# Side-chain requirements of a minibinder against acyl carrier protein

The binder covers a largely hydrophobic helix of a bacterial acyl carrier protein, together with the loop leading into it and a neighbouring nonpolar patch. Charged residues line the edges of this surface. All structures and binding effects described here are computed, and no design has been made or measured.

Target sequence: MPDIKMTDIKNKIREFVLGRFRGYDLQDDENLFSSGYVTSLFAMQLVVFVEQAFGIQVESEDLDIQNFSSIQALGDFVLRKTVQPA

Starting design, a helical minibinder of 72 residues: SARLVRILEFFVDYFKPKALRSDDIIALRLRISDNTKSIKMLAKDPSPEAKSLAKKVRKWRKQLKARLAAVQ

Predicted structure:
């Protein structure tokens, strides 16, 4: 079981997202999907990155946009899946 | 894999063409490019789910291409 703090989770996710949105001042609670510039492929790549980085699997019942729509939401999701891994 | 196709389809449905409210040329070109990449990725998966999703993505890419043509 990984010993990961929320700050470390969010920093890894932020780094991945900022690779796409260079120079953007991204807030933790900012909706990633509302800009019109996020695509379905990028969103899937983000989820796959999160799975691989934190050793979790997104299941069908997890497919709810609220789980993935911000850095904070993804961090909360990772903690829930890490505490109760499938 | 079936799981990856499910995740991609979830986001494809969320980002359907009418959800893009602006005829911003940059946003249209980005979505068309990424749809093309998605089609190429799905072509490597012979499953019925991947084929069905690829058909949906091709249909939506056609709609986005029509919108791009209308603003040029």
């Amino acid at each position: 079981m990984p010993d990961i703090k929320m700050t470390d989770i969010k920093n890894k996710i932020r780094e991945f997202v900022l690779g796409r949105f260079r120079g953007y001042d991204l807030q933790d609670d900012e909706n990633l999907f509302s800009s019109g510039y996020v695509t379905s492929l990028f969103a899937m790549q983000l989820v796959v990155f999160v799975e691989q980085a934190f050793g979790i699997q997104v299941e069908s019942e997890d497919l709810d946009i609220q789980n993935f729509s911000s850095i904070q939401a993804l961090g909360d999701f990772v903690l829930r899946k890490t505490v109760q891994p499938a | 894999s079936a799981r990856l196709v499910r995740i991609l389809e979830f986001f494809v449905d969320y980002f359907k063409p009418k959800a893009l409210r602006s005829d911003d040329i940059i946003a249209l070109r980005l979505r068309i490019s990424d749809n093309t990449k998605s089609i190429k990725m799905l072509a490597k998966d012979p499953s019925p789910e991947a084929k069905s999703l690829a058909k949906k993505v091709r249909k939506w890419r056609k709609q986005l291409k029509a919108r791009l043509a209308a603003v040029q």

Binder helix 1 lays I7, L8, F10, F11, Y14 and F15 across target F33, S40, M44, V47 and the patch from L63 to F68. Binder helix 2 follows target Y37, T39 and L41. Each trial modifies the best design so far and is compared with it.

## The two contact helices and their surroundings

In trial 1, P17D/S33K is predicted to be an affinity-enhancing change. Neither position 17 in helix 1 nor position 33 in helix 2 makes lasting contact with the target, before or after. Hydrogen bonds appear elsewhere, from the backbone of binder F11 to target S40 and from binder R31 to the backbone of target G36. The benefit may therefore be indirect, and it cannot be assigned to either replacement. Both are carried forward.

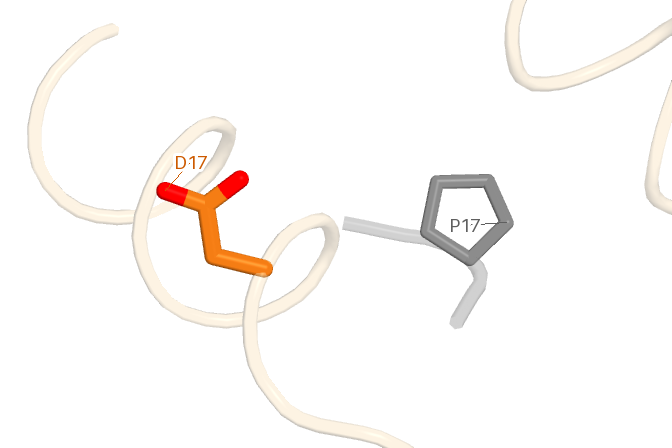
P17D, with the old binder laid onto the new pose, the old side chain gray and the new orange; target residues, blue in close-ups, are too distant to appear. The close-ups each come from a single predicted structure, whose polar contacts are dashed; the discussion ignores those that don't recur across predictions.

With F10L/Y14I, in trial 2, the modelled binder holds the target far more loosely. Binder F10 in helix 1 spreads across target L63, D64, I65 and F68, whereas leucine reaches only L63. Position 14 keeps its contact with target I65. The shorter, branched leucine probably leaves the patch poorly covered, although Y14I may share in the loss.

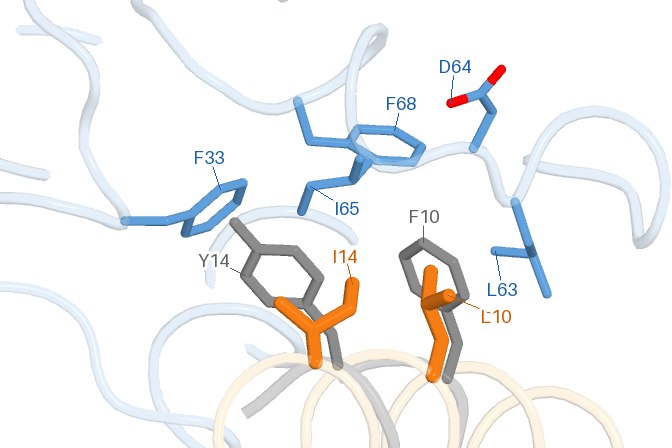
F10L/Y14I beside target F33, L63, D64, I65 and F68.

Placed in the best design so far, L30M seems inconsequential for predicted binding in trial 3. The helix 2 leucine rests against target Y37 and T39, and methionine retains only Y37. Either nonpolar side chain appears adequate beside the tyrosine ring, and leucine stays.

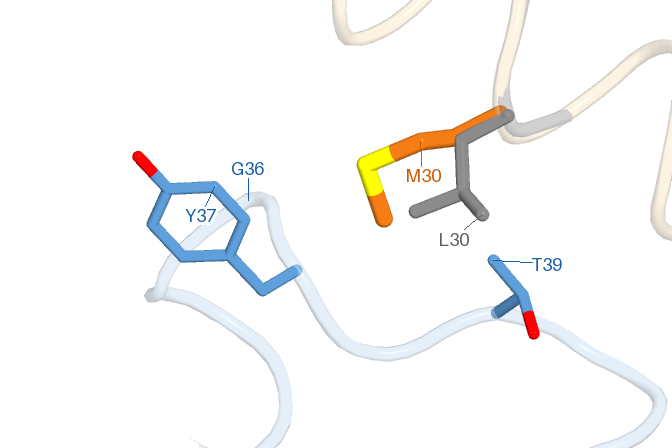
L30M with target G36, Y37 and T39.

For L8N/F10K, trial 4, the computed result is much weaker binding. Asparagine at position 8 remains against target M44 but loses S40, and lysine at position 10 keeps only target L63. Binder M41 leaves target M44, and the F11 backbone bond disappears. Binder R3 and I7 gain contacts around target V58, evidently without compensating. Polar groups are probably costly on this hydrophobic face, though the replacements are not separated.

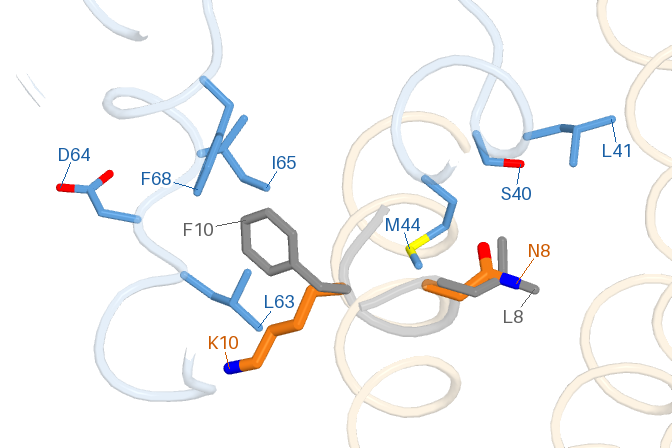
L8N/F10K among target S40, M44, L63, I65, F68 and their neighbours.

In trial 5, D34N/M41G is predicted to be a strongly affinity-reducing change. Binder D34 in helix 2 hydrogen-bonds to target T39 and the backbone of L41, while asparagine merely lies against T39. Glycine at position 41 gives up target M44. Binder D24 also loses its hydrogen bond to target Y37, and binder L30 and K37 part from target T39 and L41, respectively. A carboxylate suits the exposed backbone amides at the start of a target helix, and glycine can destabilize the binder's own helix, so either replacement could be responsible.

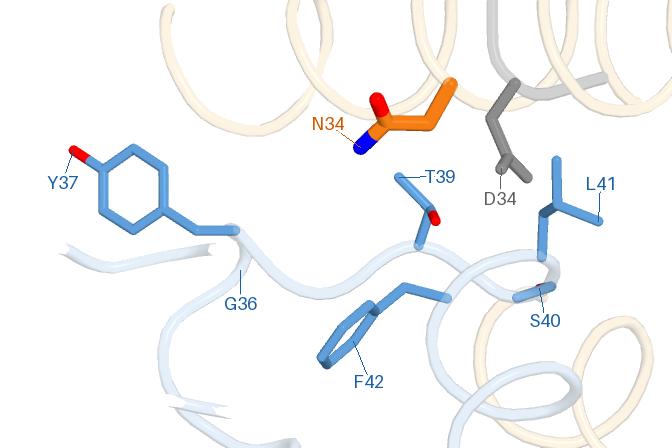
D34N beside the target segment from G36 to F42, including T39 and L41.

With V12Y/R21G, in trial 6, the binder is expected to hold the target more loosely. Both positions belong to helix 1. Residue 12 only grazes target S40 as either valine or tyrosine, and residue 21 has no persistent partner. The bond from binder R31 to target G36 is lost, but the contacts offer no clear explanation.

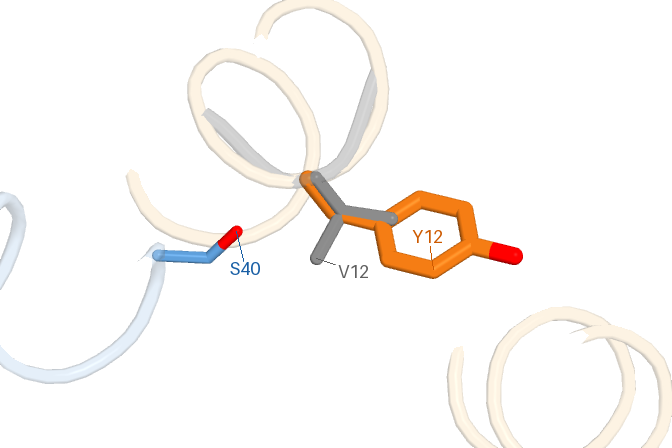
V12Y next to target S40.

## The start of helix 1 and the target loop

Introducing R6K/R31G in trial 7 appears favorable to predicted binding. Binder R6 hydrogen-bonds to target S60, whereas lysine only brushes S60 and L63. Glycine at position 31 gives up the bond to target G36 and scarcely reaches T39, and the F11 backbone bond also goes. In exchange, binder D34 forms a salt bridge with target R20, binder L30 meets the same arginine, and W60 in binder helix 3 settles against target S40. Removing a bulky arginine may let the binder seat differently, but neither replacement is isolated. Both are carried forward.

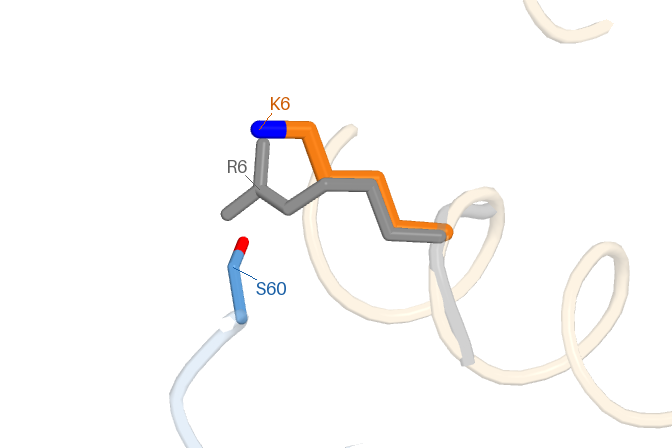
R6K next to target S60.

For R3N/K37L, trial 8, computed binding is essentially unaltered. Binder R3 forms a salt bridge with target E51 and lies against Q57, and asparagine does neither. Leucine at position 37 preserves the lysine's contact with target L41, while binder Y14 loses target F33 and binder L30 loses target R20. Either the salt bridge contributes little or the more hydrophobic residue 37 offsets its loss. The pair is not adopted.

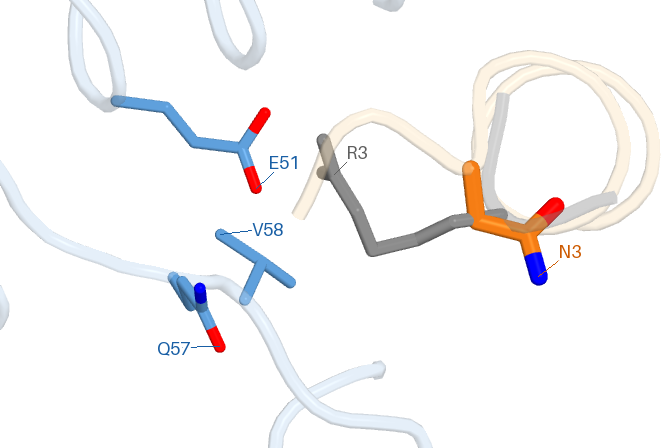
R3N with target E51, Q57 and V58.

Trial 9 examines R3L, and the prediction is reduced binding. Leucine gives up the salt bridge to target E51 and only skims Q57, V58 and S60, although binder L4 gains contact with target M44. This polar edge seems to suit arginine better than a hydrophobic residue. Because the preceding trial loses the same bridge without a net penalty, the missing charge may not be the whole cause.

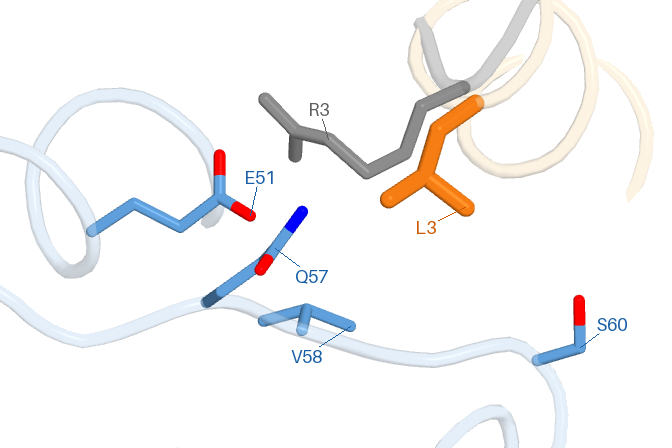
R3L with target E51, Q57, V58 and S60.

In trial 10, L8P is predicted to be a severely affinity-reducing change. Binder L8 sits against target S40 and M44, but the proline variant cannot be placed reliably, so its contacts are unknown. Proline lacks the amide hydrogen needed within a helix and probably distorts helix 1 where it meets the target.

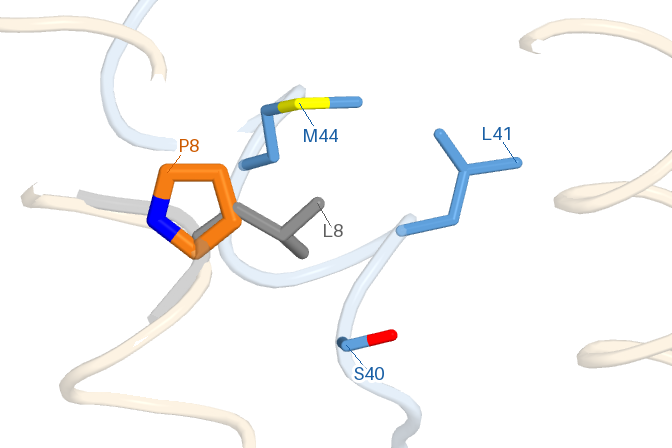
L8P with target S40, L41 and M44.

With G31H, in trial 11, the modelled binder holds the target more tightly. Where glycine hardly reaches target T39, histidine lies against it and hydrogen-bonds to the backbone of target G36. A ring carrying polar nitrogens seems well matched to this loop, since it can cover surface while satisfying an exposed backbone group. The gain belongs to this single replacement, which is carried forward.

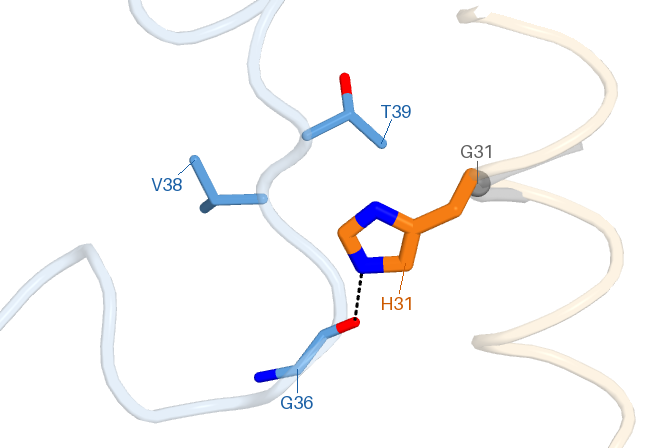
G31H beside target G36, V38 and T39.

## The aromatic side chains of the interface

Placed in the best design so far, F10M seems to make little difference to predicted binding in trial 12. Methionine preserves the phenylalanine's contacts with target L63, D64, I65 and F68. Binder K6 also gains a hydrogen bond to target S60, and binder I7 reaches target V58. Alongside the leucine and lysine variants, this suggests that position 10 needs nonpolar reach more than aromaticity. Phenylalanine stays.

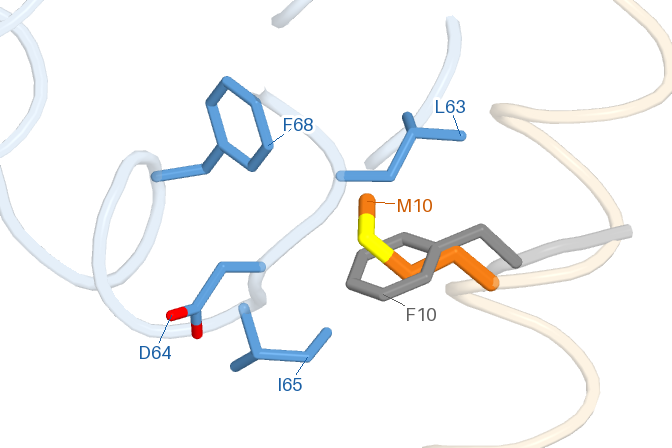
F10M against target L63, D64, I65 and F68.

For Y14Q/F15I, trial 13, computed binding is about the same. Glutamine at position 14 keeps target I65 but loses F33, and isoleucine at position 15 keeps target F33, T39 and S40 but loses V38. Binder V12 now meets target S40, while binder K18 contacts target S34 and bonds to its backbone. This end of helix 1 appears to tolerate smaller side chains, perhaps because neighbours compensate. Neither replacement is kept.

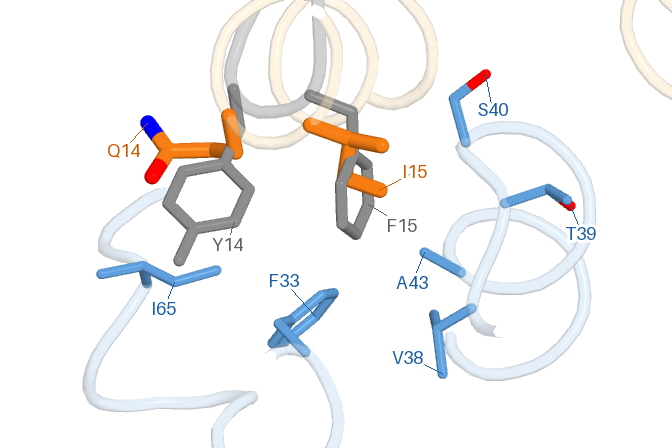
Y14Q/F15I with target F33, V38, T39, S40, A43 and I65.

Trial 14 examines F15S/H31W, and the prediction is no appreciable effect on binding. Serine surrenders the contacts of binder F15 with target F33, V38 and T39 and only grazes S40. Tryptophan retains the histidine's bond to target G36 and extends its coverage from T39 to V38 and S40. Binder D24 no longer rests against target Y37, nor binder W60 against target S40. The larger ring may make up for surface vacated by F15, so serine alone cannot be assumed harmless. The pair is not adopted.

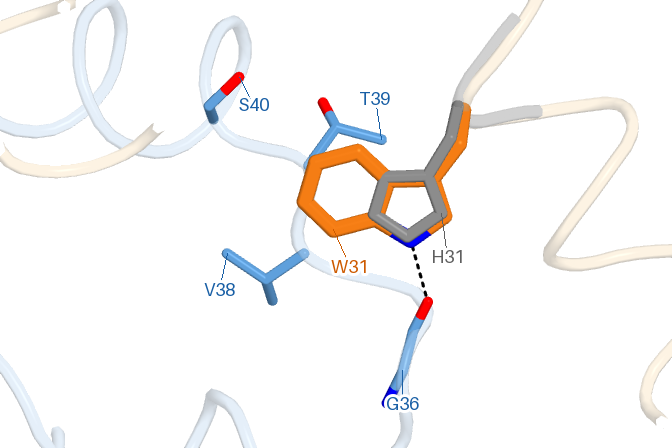
H31W beside target G36, V38, T39 and S40.

In trial 15, F11H/W60Q is predicted to be an affinity-reducing change. Binder F11 occupies the centre of the interface, among target F33, S40, A43, M44, V47, I65 and F68. Histidine loses M44, V47 and I65, and glutamine at position 60 loses target S40. A smaller, more polar ring probably fills this hydrophobic site less well, although W60Q may contribute.

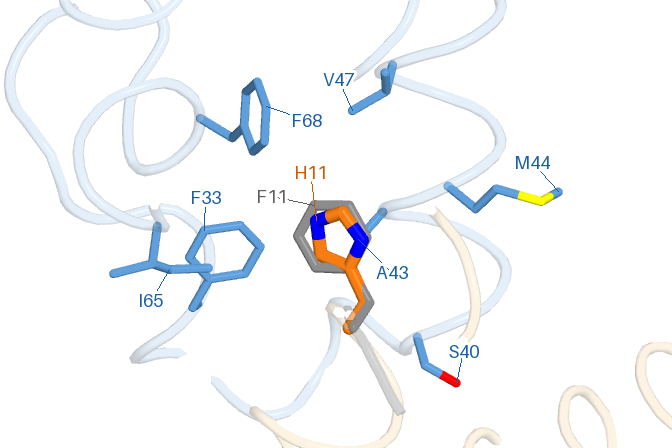
F11H among target F33, S40, A43, M44, V47, I65 and F68.

With A2L/W60F, in trial 16, the binder is expected to hold the target much as the best design so far does. Position 2 makes no sustained contact in either form. Phenylalanine at position 60 loses target S40, while binder V12 gains S40 and binder F15 gains target A43. The W60 contact thus appears dispensable, which points tentatively to F11H in the preceding trial, though glutamine could also disturb the binder's fold. Neither replacement is kept.

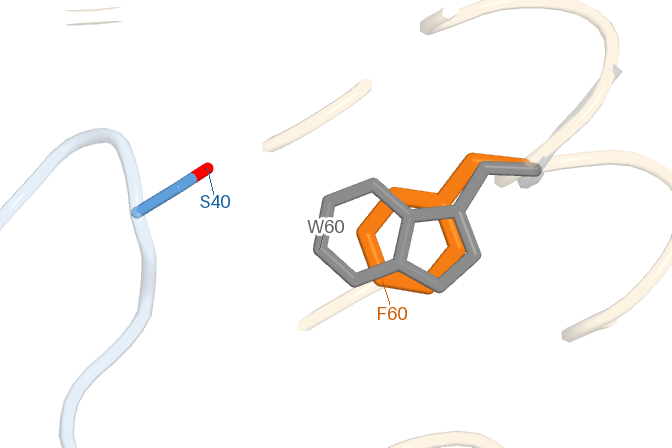
W60F near target S40.

## The interface as a whole

The best design overall comes from trial 11 and differs from the start by R6K/P17D/R31H/S33K. Its predicted binding is far better than that of the starting design, and its interface is modelled with confidence.

Final sequence: SARLVKILEFFVDYFKDKALRSDDIIALRLHIKDNTKSIKMLAKDPSPEAKSLAKKVRKWRKQLKARLAAVQ

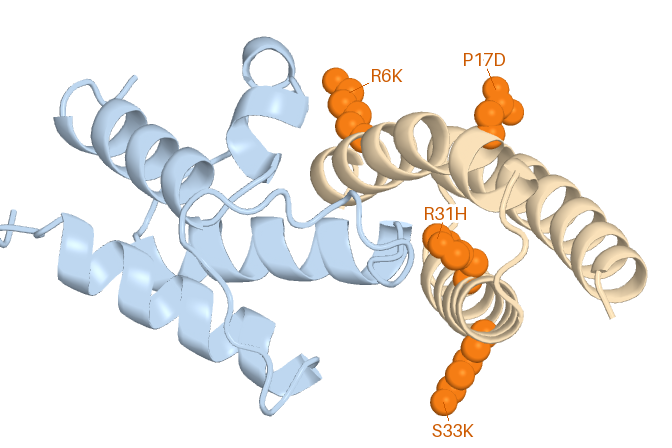
The final complex, with the target pale blue, the binder pale orange and the side chains that differ from the start as orange spheres.

The predictions favor an intact helix 1 with a hydrophobic face: binder I7 and L8 against target M44, a large nonpolar ring at position 11, and phenylalanine or methionine at position 10 to span the target patch from L63 to F68. Binder positions 14, 15 and 60 appear more tolerant, at least in the combinations tried. K6, D17 and K33 accompany predicted gains, but their individual contributions remain unresolved.

Along helix 2, the predictions favor a nonpolar residue at position 30 beside target Y37, and a hydrogen-bonding ring such as histidine at position 31 beside target G36 and T39. They also favor keeping binder D34 and M41, which together engage target T39, L41 and M44. They disfavor proline at position 8, leucine in place of R3, the joint removal of D34 and M41, and combinations that put short or polar side chains into the hydrophobic centre at positions 8, 10 and 11.